The binder, an antibody Fv, covered a mostly helical surface of an XRE family transcriptional regulator from Clostridium perfringens. The site joined the long C-terminal helix and the tail beyond it to a short stretch of an earlier helix.

Target sequence: MIMKINNKEYIDKVNELRMLRKRLKLSLKQVGENLNISRSALSQFEAFRATLSNENIKKYERLLEKIQTYR

Starting design: VH: EVQLVESGGSVVQPGRALRLSCAASGITDDESLDYWVRQAPGKGLEWLGVIKSDGGDKYYADSVKGRFTISRDNSKNTLYLQMNSLRIEDTAVYYCAKETMPGFIVSYGLDVWGQGTTVTVSS VL: QSVLTQPRSVSGSPGQSVTISCTGTSSDIGDYYQVSWYQQHPGKAPKFMIYDDSKRPSGVPDRFSGSKSGNTASLIISGLQAEDEADYYCSSLLTPVTIVFGGGTQLTVL

All structures and binding outcomes here came from computational prediction, and none was measured in the laboratory. Binder residues carry H: for the heavy chain or L: for the light chain, and target residues have no prefix. Numbering runs sequentially along each chain, without an antibody numbering scheme.

At the start, CDR-H3 reached from Q30, E33 and N34 across to K66, I67 and Y70. The light chain gathered around R62 and K66, while CDR-H1 and CDR-H2 met T69 to R71. Each trial was built on the best design so far, the baseline.

## Trial 1

The edits were V to L at position H:106, Y to S at position L:33 and T to W at position L:95. Computed binding went down sharply. H:V106 had lain against K66 and hydrogen-bonded to N34 through its backbone, L:Y33 had rested on R62, and L:T95 had grazed that arginine. The variant could not be placed reliably, so its contacts were unknown. Crowding by the larger residues or loss of the tyrosine ring could have contributed.

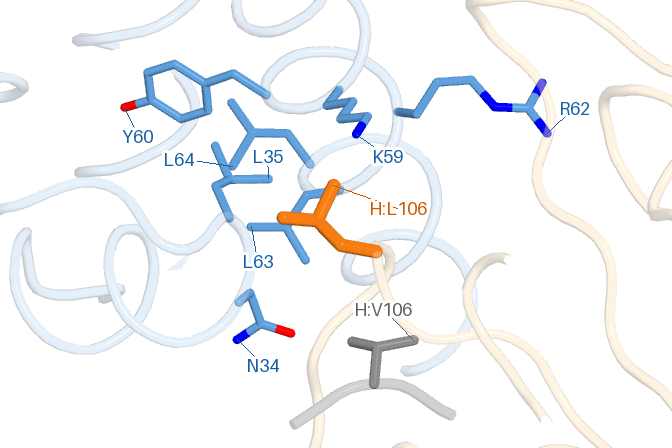
V to L at position H:106, overlaid on the baseline pose near N34, R62 and L63, with the old side chain gray, the new one orange and target residues blue. In every panel, a dashed line is a polar contact in that particular model; the text goes by what most predictions agree on, which may be fewer bonds.

## Trial 2

This trial combined K to Y at position H:52, F to N at position H:104 and K to Q at position L:55. A large predicted loss followed, with no dependable pose. H:K52 and L:K55 had hydrogen-bonded to the backbone of R71 and N34, respectively, and H:F104 had covered Q30. Lysine's reach and charge suit backbone oxygens, so replacing both may have weakened the two ends of the interface.

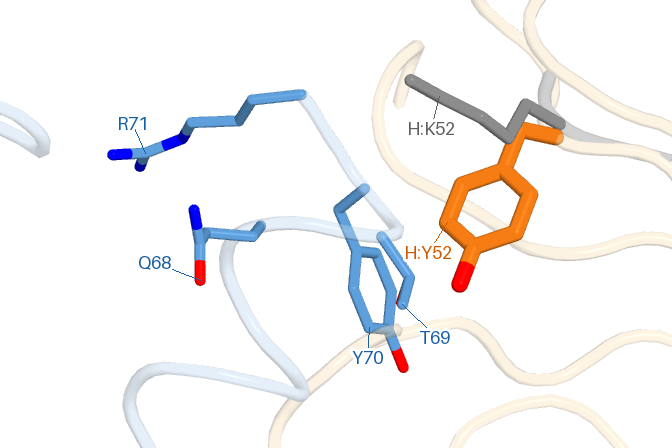
K to Y at position H:52, overlaid on the baseline pose beside T69, Y70 and R71.

## Trial 3

CDR-L3 received L to P at position L:93 and V to T at position L:97. Predicted binding was reduced. L:L93 had touched K66 and made a backbone hydrogen bond to R62, whereas proline kept no stable contact. L:T97 still met T69, as valine had. The L:Q34 bond to R62 and the L:P96 side-on contact with K66 also disappeared, suggesting that the rigid proline disturbed the loop.

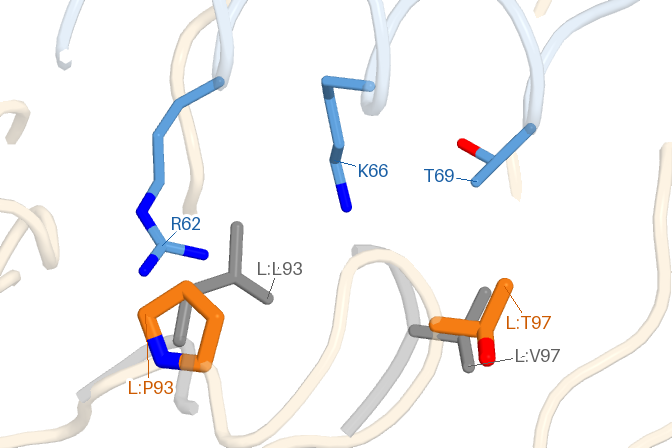
L to P at position L:93 and V to T at position L:97, with R62, K66 and T69.

## Trial 4

The edits were E to D at position H:99, D to G at position L:52 and L to Q at position L:94. The variant was far inferior by the score, and its placement was uncertain. H:E99 had formed a salt bridge with K66 and leaned on Y70, while the other two had only brushed N34 and R62. Aspartate keeps the charge but is one carbon shorter, and may have fallen short of K66.

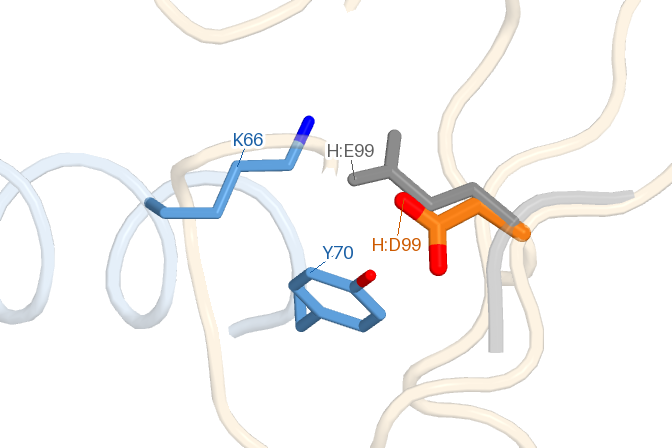
E to D at position H:99, overlaid on the baseline pose with K66 and Y70.

## Trial 5

Y to N at position H:108 came with L to T at position L:94 and T to G at position L:95. Computed binding fell steeply, leaving no trustworthy pose. H:Y108 had lain against K66, and the light-chain pair had skimmed R62. Asparagine offers little surface for a lysine's hydrocarbon stem, and glycine may have loosened CDR-L3.

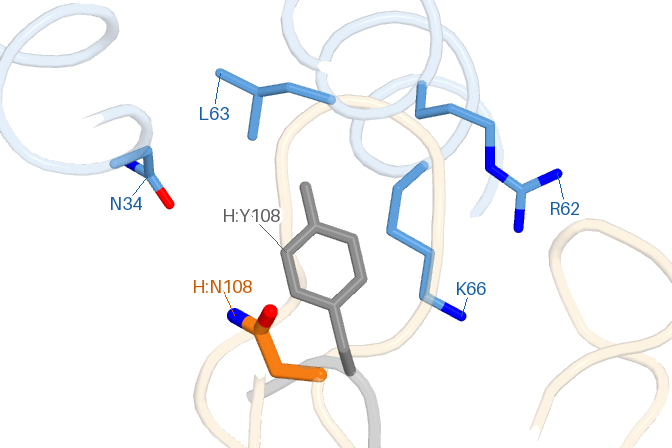
Y to N at position H:108, overlaid on the baseline pose among N34, R62, L63 and K66.

## Trial 6

Here the edits were Y to L at position H:108, L to T at position L:94 and P to K at position L:96. Predicted binding was greatly reduced, and the complex was not reliably modelled. The ring beside K66 was again removed. L:P96 had fitted against E65, K66 and T69, so lysine there may also have brought a positive charge too close to K66.

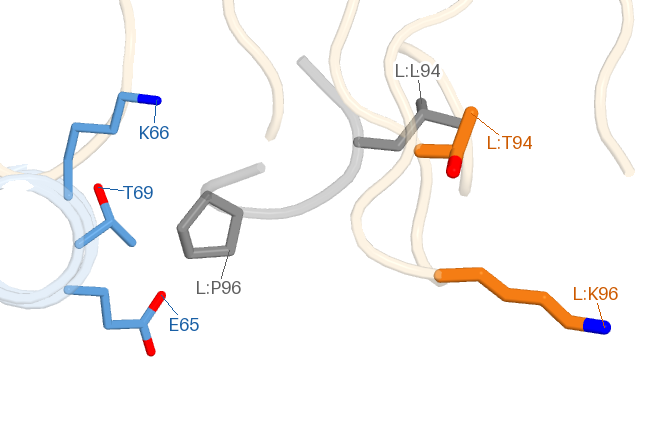
P to K at position L:96 and L to T at position L:94, overlaid on the baseline pose near E65, K66 and T69.

## Trial 7

The heavy chain received L to M at position H:33 and K to R at position H:52. The predicted loss was large. Both original residues had touched T69, and the lysine had bonded to the R71 backbone. These edits were chemically conservative, and without a credible new pose the contacts did not explain the drop.

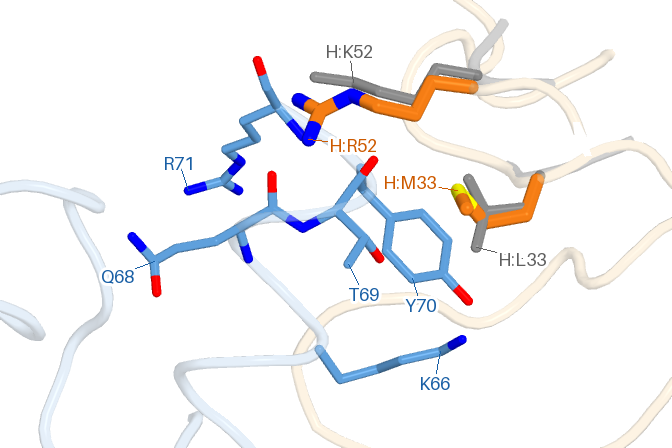
K to R at position H:52 and L to M at position H:33, overlaid on the baseline pose near T69, Y70 and R71.

## Trial 8

The edits were F to G at position H:104, Y to W at position H:108 and I to V at position L:29. Computed binding went up, and this variant became the baseline. H:W108 kept the K66 contact and added L63, plausibly because its larger ring covered more nonpolar surface. H:G104 gave up Q30 but retained the backbone hydrogen bond to N34. Position L:29 had no lasting contact in either form, and L:L93 lost its bond to R62. The gain could not be assigned to one edit.

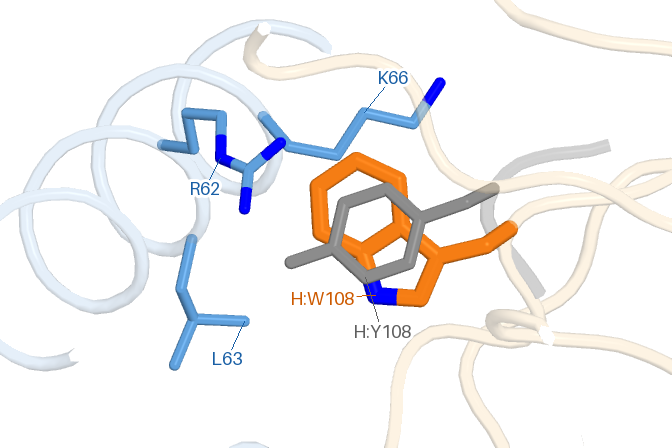
Y to W at position H:108, with R62, L63 and K66.

## Trial 9

CDR-L1 received D to L at position L:31 and Y to W at position L:32. The result was inferior by the score. In the new baseline, L:Y32 had rested on R62 and bonded to it through the backbone. Tryptophan held no consistent contact, perhaps because it fitted poorly there. Position L:31 still only grazed R62, and H:M101 lost I67.

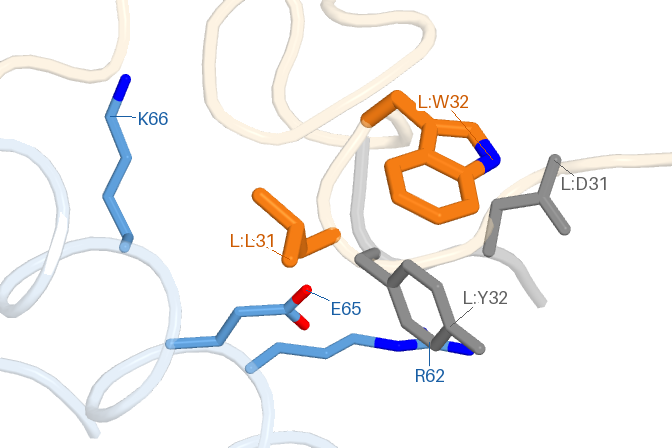
D to L at position L:31 and Y to W at position L:32, with the old binder overlaid on the new pose near R62, E65 and K66.

## Trial 10

This trial joined K to W at position H:52, V to L at position H:106 and Y to D at position L:32. Computed binding dropped heavily, and no pose was convincing. The original residues had served three regions: T69 and R71; N34, K66 and I67; and R62. As in trial 1, leucine may have crowded the space that valine filled, although it was never tested alone.

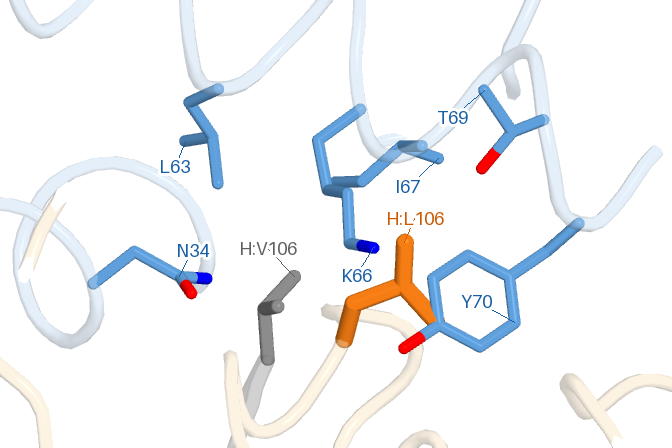
V to L at position H:106, overlaid on the baseline pose near N34, L63, K66 and I67.

## Trial 11

The edits were K to R at position H:52, Y to H at position L:33 and D to Q at position L:52. Predicted binding was reduced. H:R52 kept T69 but lost the bond to R71. L:H33 sat closer against R62 than tyrosine had, and position L:52 stayed marginal at N34. H:W108 traded L63 for R62, while L:L93 regained its R62 bond and lost K66. The added contacts with R62 apparently did not repay the losses.

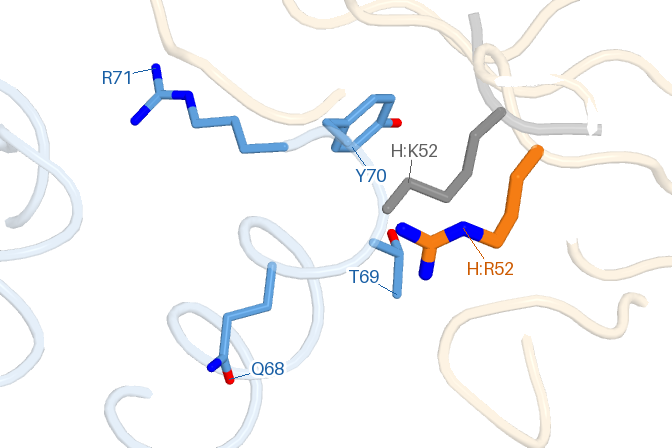
K to R at position H:52, with T69, Y70 and R71.

## Trial 12

S to R at position H:32 was paired with G to P at position H:103. A large predicted loss resulted, with the placement unresolved. The serine had only brushed Y70, and the glycine had no regular partner. Arginine may have been too bulky, or proline may have restricted the CDR-H3 backbone just before the stretch that met N34.

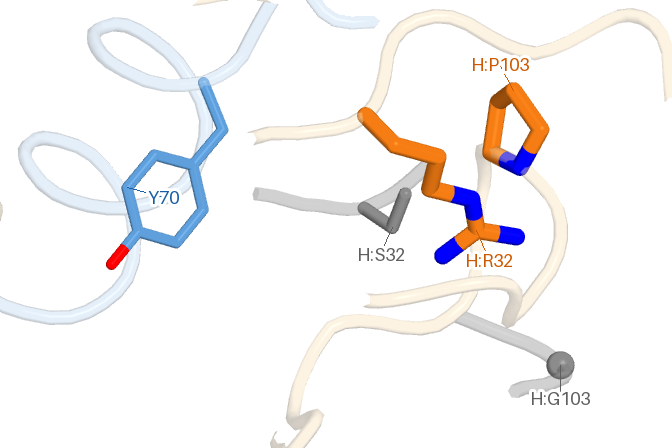
S to R at position H:32 and G to P at position H:103, with Y70.

## Trial 13

The edits were S to K at position H:32 and M to L at position H:101. The variant was far inferior by the score and had no reliable pose. Flexible H:M101 had fitted against I67 and Y70, which branched leucine might do less well. Alternatively, a long cationic residue at H:32 may again have suited the neighbourhood of Y70 poorly.

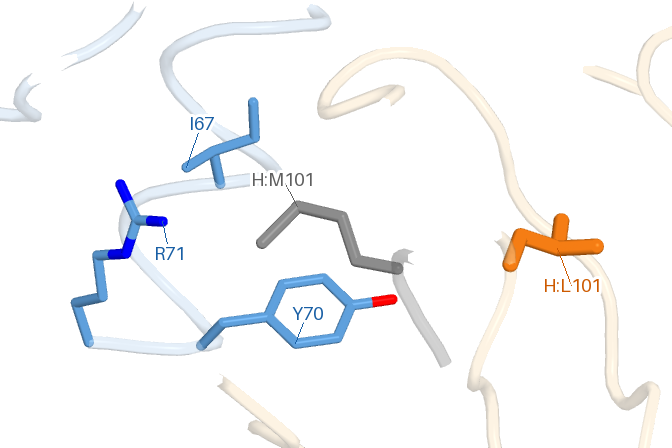
M to L at position H:101, overlaid on the baseline pose with I67, Y70 and R71.

## Trial 14

The light chain received D to G at position L:31 and P to T at position L:96. Predicted binding was improved, and both edits entered the baseline. L:T96 preserved proline's contacts with E65 and K66, including the backbone hydrogen bond. L:G31 lightly touched E55 and K59 instead of R62. Elsewhere, H:W108 added R62, L:Y32 added K59 and L:L93 recovered its bond to R62. Greater backbone freedom in either loop may have let these neighbours settle.

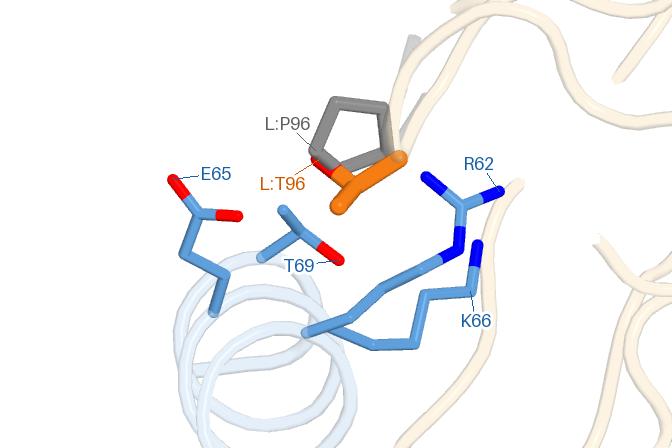
P to T at position L:96, with R62, E65, K66 and T69.

## Trial 15

G to T at position H:104 accompanied T to E at position L:96. Computed binding went far down, and the pose could not be trusted. The old residues had made backbone hydrogen bonds to N34 and K66. Branched threonine may have strained CDR-H3, or glutamate may have been repelled by E65.

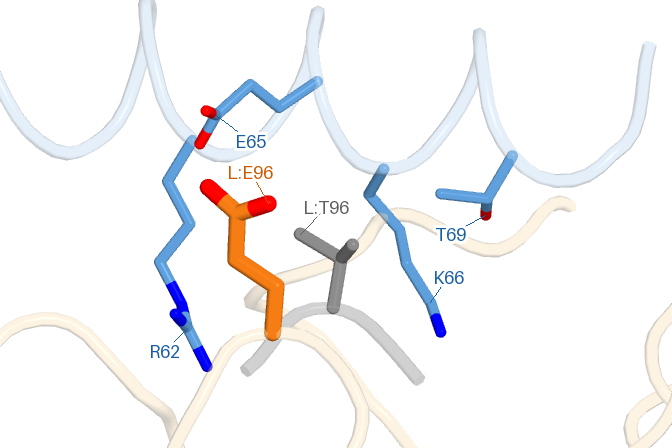
T to E at position L:96, overlaid on the baseline pose near R62, E65 and K66.

## Trial 16

The edits were S to I at position H:32 and T to W at position L:96. They gave a predicted loss. H:I32 pressed more fully on Y70, and L:W96 added T69 to threonine's contacts. H:D29 gained a backbone hydrogen bond to Y70, and H:E99 gained close contact with K66. However, the H:E31 salt bridge to R71 vanished, H:E99 left Y70 and L:V97 left T69. The added bulk seemed to displace existing interactions.

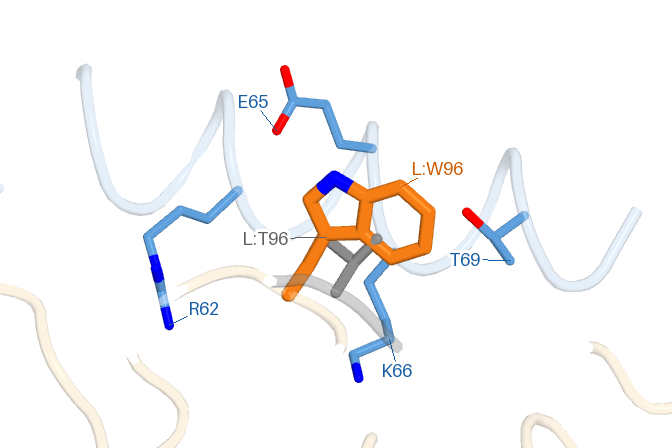
T to W at position L:96, with R62, E65, K66 and T69.

## What the predictions favored

The best design came from trial 14 and carried H:G104, H:W108, L:V29, L:G31 and L:T96. It was far superior to the start by the score, and its modelled interface was moderately confident.

Final design: VH: EVQLVESGGSVVQPGRALRLSCAASGITDDESLDYWVRQAPGKGLEWLGVIKSDGGDKYYADSVKGRFTISRDNSKNTLYLQMNSLRIEDTAVYYCAKETMPGGIVSWGLDVWGQGTTVTVSS VL: QSVLTQPRSVSGSPGQSVTISCTGTSSDVGGYYQVSWYQQHPGKAPKFMIYDDSKRPSGVPDRFSGSKSGNTASLIISGLQAEDEADYYCSSLLTTVTIVFGGGTQLTVL

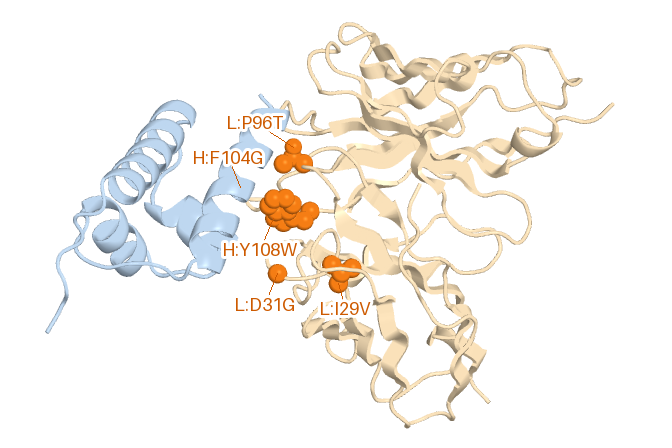
The final complex, with the target pale blue, the binder pale orange and side chains that differ from the start as orange spheres.

Every trial combined edits, so the preferences at single positions remained inferences. The predictions favored a large aromatic at H:108 across R62, L63 and K66, glutamates at H:99 and H:31 to pair with K66 and R71, and methionine at H:101 against I67 and Y70. Around R62 they favored L:Y32, L:Y33 and the hydrogen bonds of L:Q34 and L:L93. N34 was held by L:K55 and the backbones of H:G104 and H:V106, and T69 by H:K52 and L:V97. Small residues suited L:31 and L:96.

The predictions argued against replacing H:K52, shrinking H:108, enlarging H:32 or H:106, putting charge or bulk at L:96, and introducing proline at L:93 or H:103. They favored covering the stems of the target's basic residues while keeping its salt bridges and backbone hydrogen bonds in place.